Q: Which surface of the target, a RidA family protein from Chloroflexota, does this 85-residue minibinder cover?

Target sequence: MMADKGRSIHVDGVQHGAPIPFGARVGNMIFSSGIMGADPVTGKVPEDLESQCVFAFANMKTMLENAGATTKNVGSVKVYMKDRSQREAVNAPWLEMFPDEDDRPARHAIEYDAFPPGILVQLEVVAVLD

Starting design: DADDDDPSEEANIRRKEKIVVIAEQARELLKEYEALGGRATPLQRFVYRSQMRIFIFWLRRILKRLPENALAQAWIARLEAALAQ

Co-folded model of the target and the binder:
Amino acid sequence: MMADKGRSIHVDGVQHGAPIPFGARVGNMIFSSGIMGADPVTGKVPEDLESQCVFAFANMKTMLENAGATTKNVGSVKVYMKDRSQREAVNAPWLEMFPDEDDRPARHAIEYDAFPPGILVQLEVVAVLD
Amino acid sequence: DADDDDPSEEANIRRKEKIVVIAEQARELLKEYEALGGRATPLQRFVYRSQMRIFIFWLRRILKRLPENALAQAWIARLEAALAQ
Repeated sequence: MMADKGRSIHVDGVQHGAPIPFGARVGNMIFSSGIMGADPVTGKVPEDLESQCVFAFANMKTMLENAGATTKNVGSVKVYMKDRSQREAVNAPWLEMFPDEDDRPARHAIEYDAFPPGILVQLEVVAVLD
Repeated sequence: DADDDDPSEEANIRRKEKIVVIAEQARELLKEYEALGGRATPLQRFVYRSQMRIFIFWLRRILKRLPENALAQAWIARLEAALAQ
């Protein structure tokens, strides 16, 4: 559990350009901002969708750990995609993170065309601690 | 993705070229991952294994049009074996 420092959750090396945190914890609930596929080592967003998906899920994992949670606490993942017809690209990191078909969070893919240039995917996550 | 449903001989040539490129990328990825051995962090392990799944995904899509391609079949098997560890 984090000390009484505030609700904001930060992820080192993956900063938003806007004045928003990576996520927030209120009580036992964790909410992310838009999680983009920035490489956690370089901070750069790769050009290909598949790599952006891998990094977005990697950044989600880091956010959860920084909030005292694990991926087992994830209740839902919304996947905002510039081209929803390519949603199978999400499945590689998804199946690696949630391999048991009887133990997966909810998932919904939504077509979204208002990303900054170069961004092809964004995650929005809700997690619940006990 | 432009080639997914294209039955032409020209598309088949491009598919074979893609298999070679993917195989080269997969070989380099496995070499890097094996060099880390037991020292890979959980985040590194997640990223490398997710990339292995991407290569399998791409190869399987190509195999829908080239089901007898031995190079693609061999690389899927190698990547699956790596994921089983």

A: The binder's second helix lies across two helical stretches of the target. These present a nonpolar patch, including V54, F57, A58, A92, P93 and M97, bordered by the acidic E50 and E96. All the structures are computed, as is every verdict on whether binding strengthens, weakens or holds; nothing is measured.

Q: The first trial is F46D. In the starting design, binder F46 rests against target F57, A58, P93, E96 and M97. What does aspartate do?

A: Predicted affinity decreases sharply, and no reliable binding pose emerges. The likely cause is that a short, charged side chain cannot replace a ring covering a largely nonpolar patch.

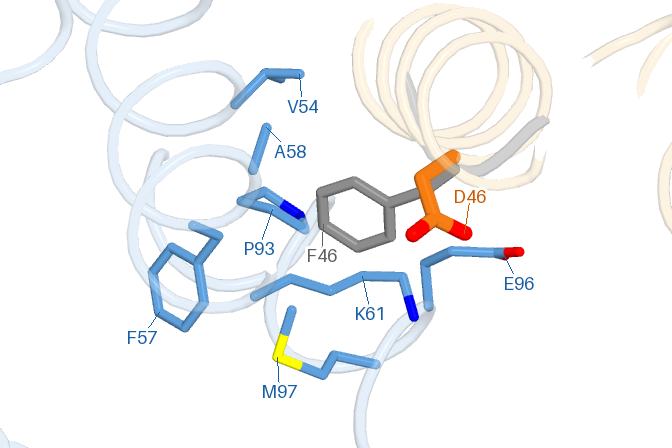
F46D laid onto the earlier pose near target F57, P93 and M97, with the old side chain gray, the new one orange and target residues blue. The close-ups each come from a single predicted structure, whose polar contacts are dashed; the text follows the consensus of the predictions, so the two can differ.

Q: And F46L, which puts leucine on that same patch?

A: It ranks far lower than the start, with the binder's placement uncertain. Hydrophobicity alone seems insufficient, perhaps because leucine lacks the ring's reach and flat face.

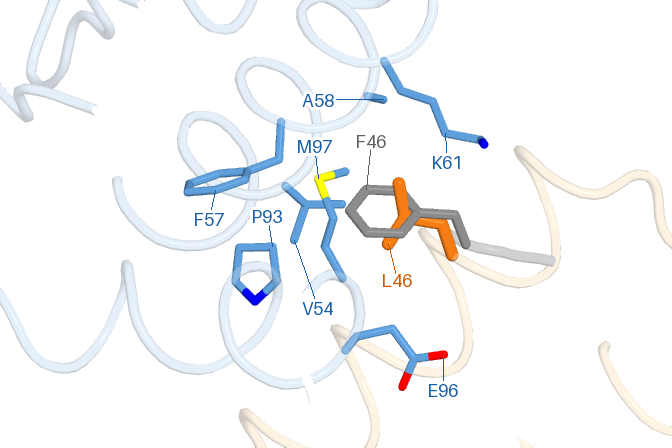
F46L beside target F57, A58, P93 and M97.

Q: F46K replaces the same ring, whose neighbors include target E96, with lysine. How does it fare?

A: It comes out far behind and has no dependable pose. Any attraction to E96 probably fails to repay the lost aromatic packing.

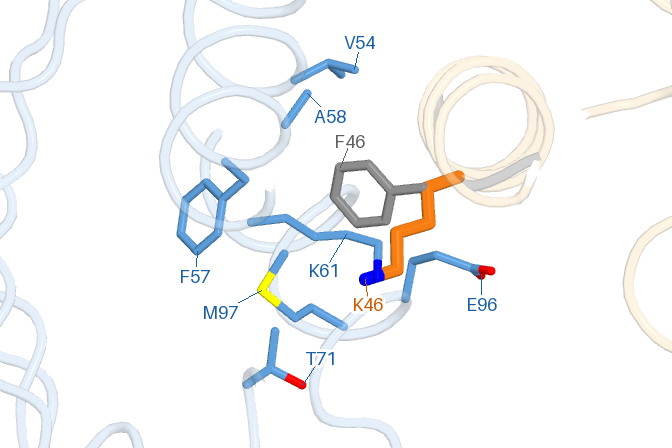
F46K laid onto the earlier pose, with target F57, K61, E96 and M97.

Q: Binder L43 touches target A58. What follows from L43K?

A: The predicted effect is negative, and the complex cannot be modelled with confidence. Lysine may be a poor partner for alanine's methyl group, and it brings positive charge near target K61.

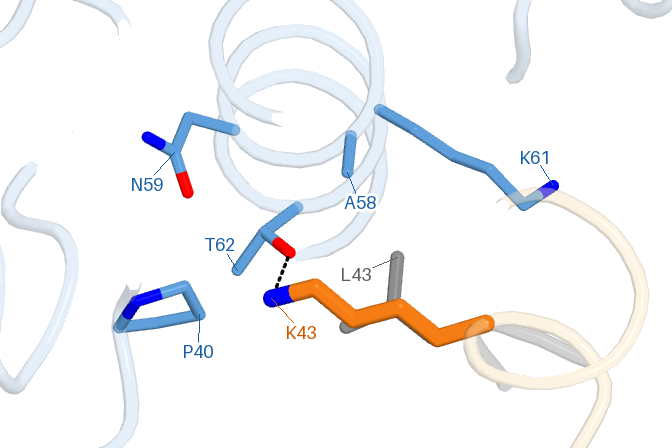
L43K near target A58, K61 and T62.

Q: What about V47I, where the binder's valine sits against target V54?

A: This comes out ahead in the prediction and becomes the running best. Isoleucine keeps the V54 contact and also reaches target A58, so its extra carbon plausibly covers more nonpolar surface.

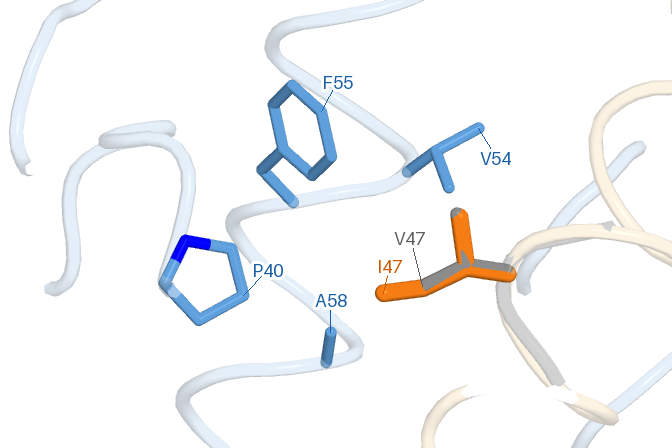
V47I with target V54, F55 and A58.

Q: Binder R53 lies along target A92, L95 and E96, forming a salt bridge with the glutamate. With I47 in place, what does R53N do?

A: It is expected to reduce affinity greatly. Asparagine touches only A92, which suggests that it is too short or too polar to maintain the packing out to E96.

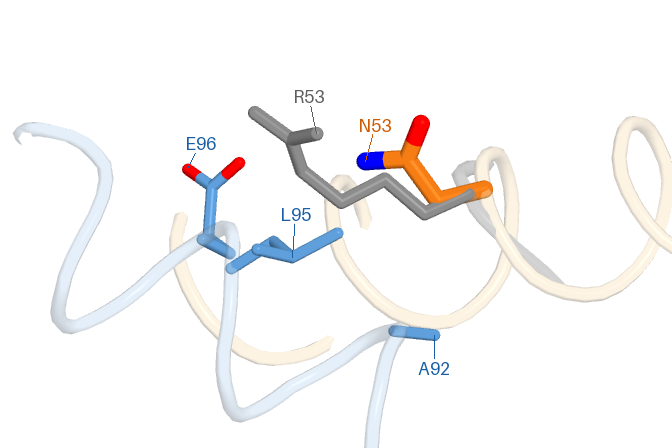
R53N opposite target A92, L95 and E96.

Q: F46W enlarges the binder's ring at the patch around target F57 and P93. How does that rank?

A: Far lower than the running best, and without a trustworthy pose. Since smaller, charged and larger replacements all lose heavily, the site appears to suit phenylalanine's particular size and shape.

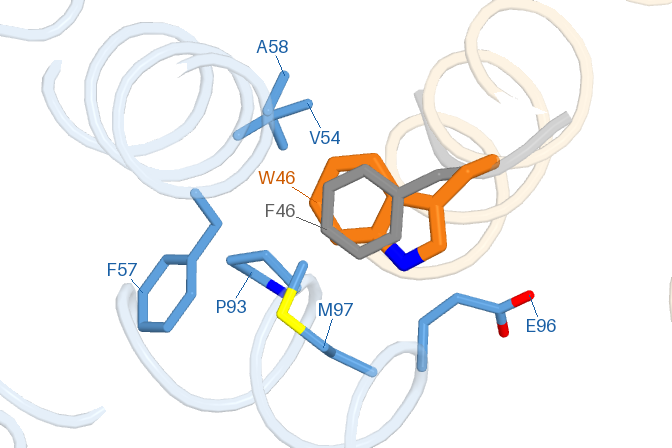
F46W among target F57, A58, P93 and M97.

Q: R53H puts histidine where the binder's arginine spans target A92, L95 and E96. What happens?

A: Predicted affinity decreases steeply. Like asparagine, histidine retains only A92, so losing touch with the rest of that stretch may again be the cost.

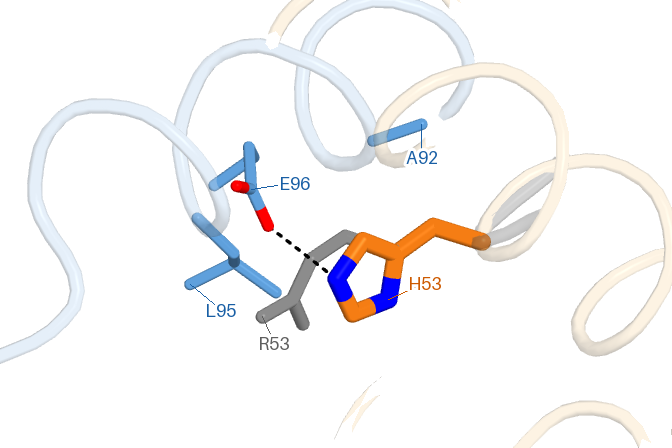
R53H alongside target A92, L95 and E96.

Q: Binder W58 leans on target E50. What is the effect of W58K?

A: It is positive in the prediction, and K58 joins I47 in the running best. The lysine only grazes E50, and binder R53 loses contact with target L95, so the contacts do not explain the gain. A positive charge may simply suit this acidic edge better than a bulky ring does.

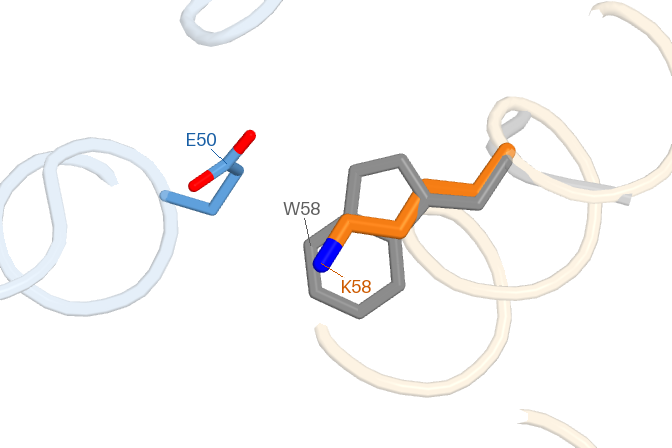
W58K next to target E50.

Q: Binder I54 contacts target E50 and A92. How does I54R compare?

A: It ranks lower and is set aside. Arginine keeps E50 and forms a salt bridge with target D48, while binder R53 and F57 both pick up target L95. However, position 54 loses target A92, which may matter more than those additions.

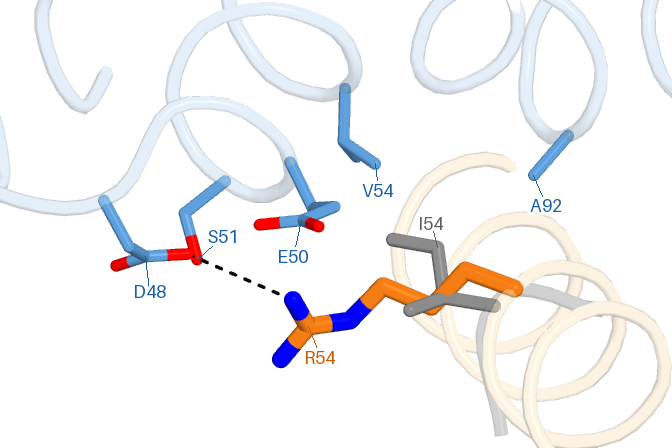
I54R with target D48, E50 and A92.

Q: Binder P42 only brushes target K61. Does P42Q change anything?

A: Predicted affinity stays about level, so proline remains. Glutamine makes only glancing contact with target K61 and E65, consistent with a position at the fringe of the interface.

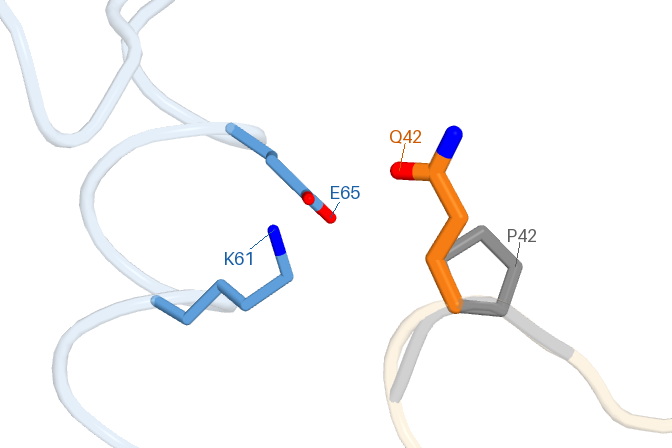
P42Q near target K61 and E65.

Q: Binder R53 now touches target A92 and E96 and still has its salt bridge. What does R53Y give?

A: A design that comes out behind in the prediction. Tyrosine lies against target A92, L95 and E96 without the salt bridge. Its rigid ring may fit less comfortably, though the contacts leave the cause unclear.

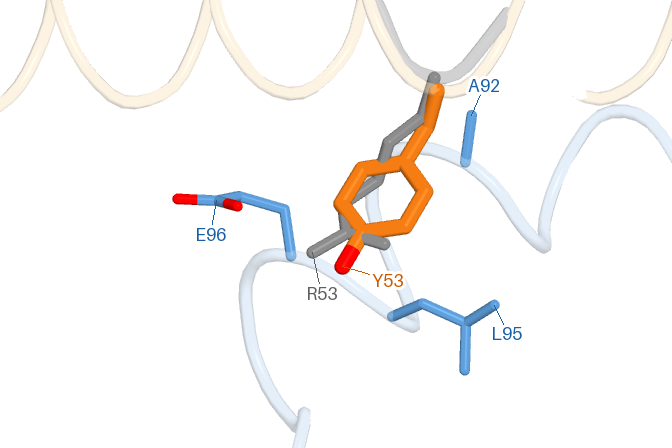
R53Y facing target A92, L95 and E96.

Q: Binder S50 sits against target V54 and P93. How is S50N received?

A: The predicted effect is strongly negative, and the binder finds no convincing placement. Serine lies where the two target stretches meet, and there is probably little room for a larger polar group.

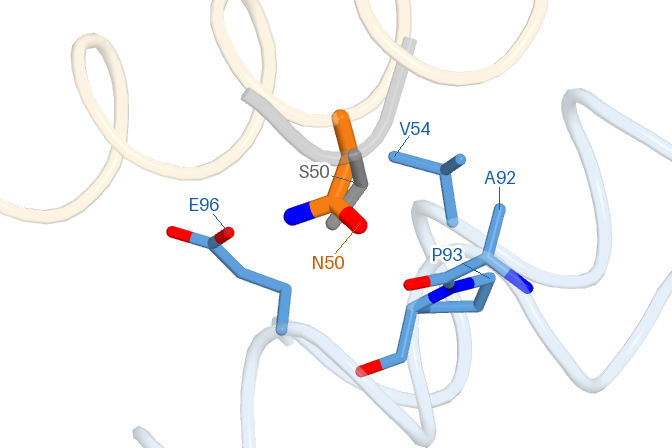
S50N with target V54, A92 and P93.

Q: I54Q replaces the binder's isoleucine against target E50 and A92 with glutamine. Where does it rank?

A: About level with the running best, so it is not kept. Glutamine touches target E50, V54 and A92 and hydrogen-bonds to the backbone of E50 and A89. Binder Q51 also gains target V54, and binder R53 regains L95. The cost of stripping water from the amide may offset these additions.

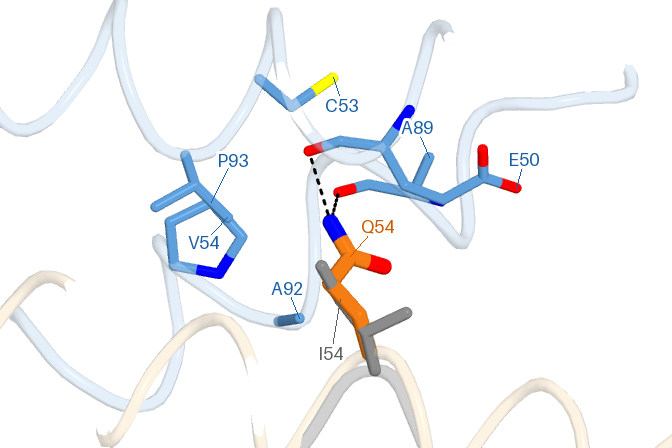
I54Q amid target E50, V54, A89 and A92.

Q: In the running best, binder Q51 has no consistent contact with the target. What does Q51F do?

A: Predicted affinity increases, and F51 is carried forward with I47 and K58. The ring settles against target S51, V54 and F55, apparently extending the nonpolar interface over surface that glutamine leaves unused.

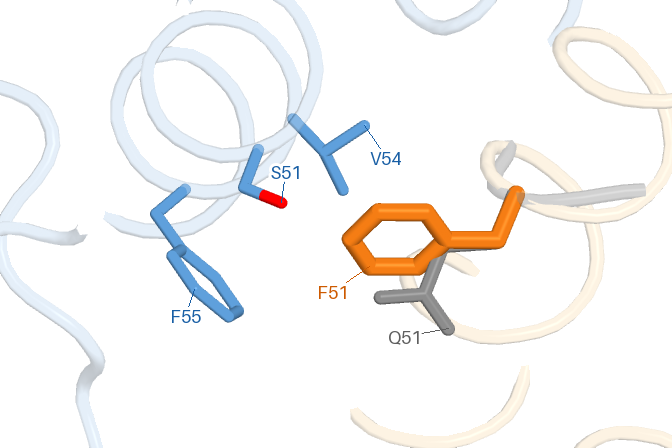
Q51F beside target S51, V54 and F55.

Q: Binder L43 now reaches both A58 and K61 on the target. What about L43V?

A: The prediction is essentially unchanged, and leucine stays. Valine keeps K61 but gives up A58, while binder R53 gains target L95. This position seems to tolerate a smaller nonpolar side chain better than it does lysine.

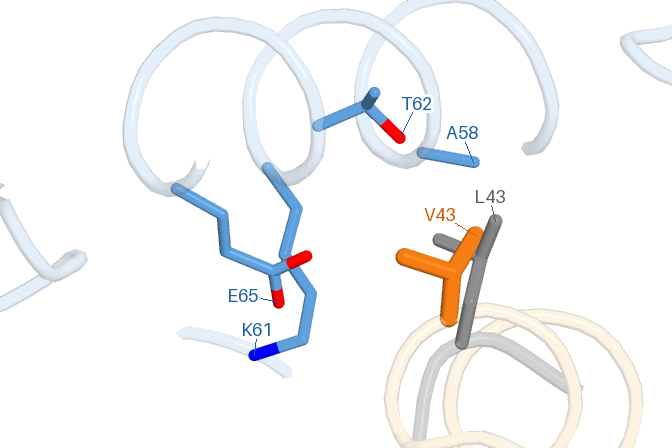
L43V near target A58 and K61.

Q: The binder's own F57 has no stable target contact at this stage. How does F57M fare?

A: It ranks about the same and is not adopted. Methionine meets target N91 and A92, and binder R53 gains target L95, but these contacts may be too peripheral to count for much.

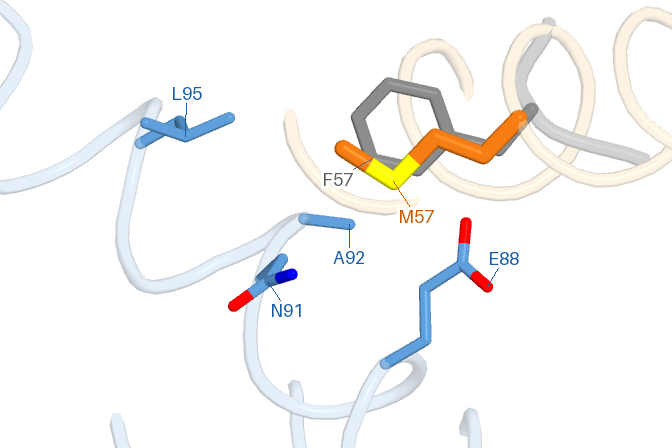
Binder substitution F57M with target N91, A92 and L95.

Q: I54V shortens the binder's side chain that touches target E50 and A92. What is the result?

A: It is expected to enhance affinity and enters the running best. Valine keeps both contacts. Elsewhere, binder F57 gains target L95, while binder I47 loses target V54 and F55. The smaller side chain may let the helix settle differently, though the contacts alone do not account for the gain.

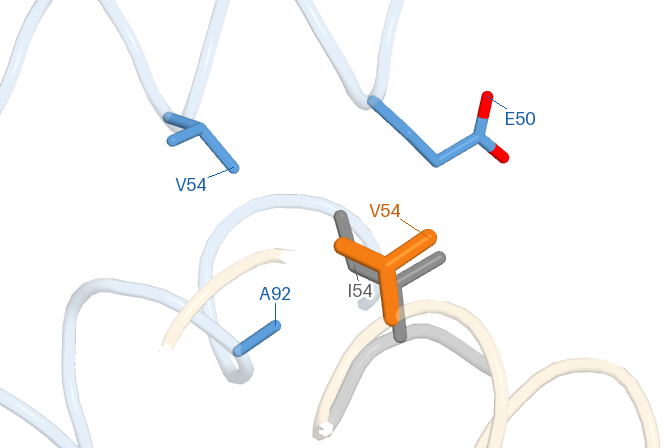
Binder substitution I54V opposite target E50, V54 and A92.

Q: And R53I, replacing the binder's arginine that touches target A92 and pairs with E96?

A: Predicted affinity holds roughly steady, and arginine is retained. Isoleucine contacts both residues without a salt bridge, so the charge pair appears dispensable in this design. Aliphatic packing against both may matter more, although the substitutions at this position are made in differing backgrounds.

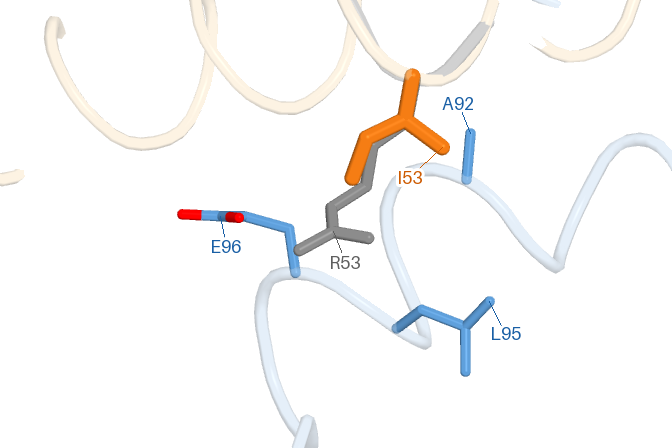
R53I beside target A92, L95 and E96.

Q: Which design ranks highest overall?

A: The one carrying V47I+Q51F+I54V+W58K. It comes out far ahead of the start in the prediction, and its interface is modelled with confidence.

Final design: DADDDDPSEEANIRRKEKIVVIAEQARELLKEYEALGGRATPLQRFIYRSFMRVFIFKLRRILKRLPENALAQAWIARLEAALAQ

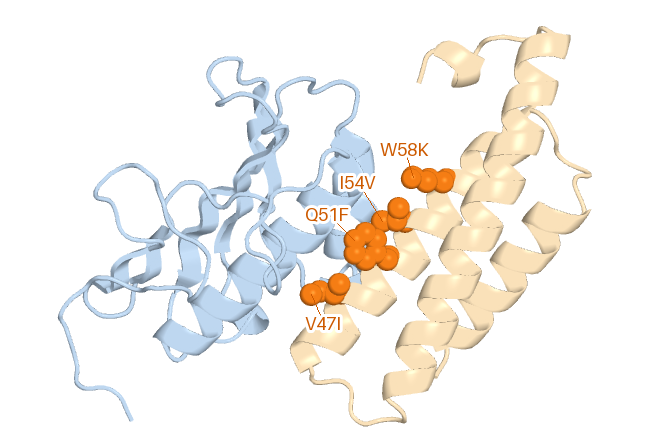
The final complex, with the target pale blue, the binder pale orange and the side chains of V47I+Q51F+I54V+W58K as orange spheres.

Q: What does this target want from a binder?

A: The predictions favor a helix with a closely fitted, mostly nonpolar face. At its center are phenylalanine at binder position 46, over target F57, A58, P93 and M97, and a small serine at 50, against target V54 and P93. Isoleucine at 47 and phenylalanine at 51 extend that face, with leucine or valine at 43.

Toward the edges, they favor a compact valine at binder position 54, touching target A92, and lysine at 58, near target E50. Binder R49 forms a salt bridge with target E96, and position 53 does best with arginine or isoleucine lying against both A92 and E96.

They disfavor aspartate, lysine, leucine or tryptophan at binder position 46, asparagine at 50, lysine at 43, arginine at 54, and asparagine, histidine or tyrosine at 53. An extra hydrogen bond or salt bridge does not by itself raise predicted affinity on this surface, where the fit of the side chain appears to count for more.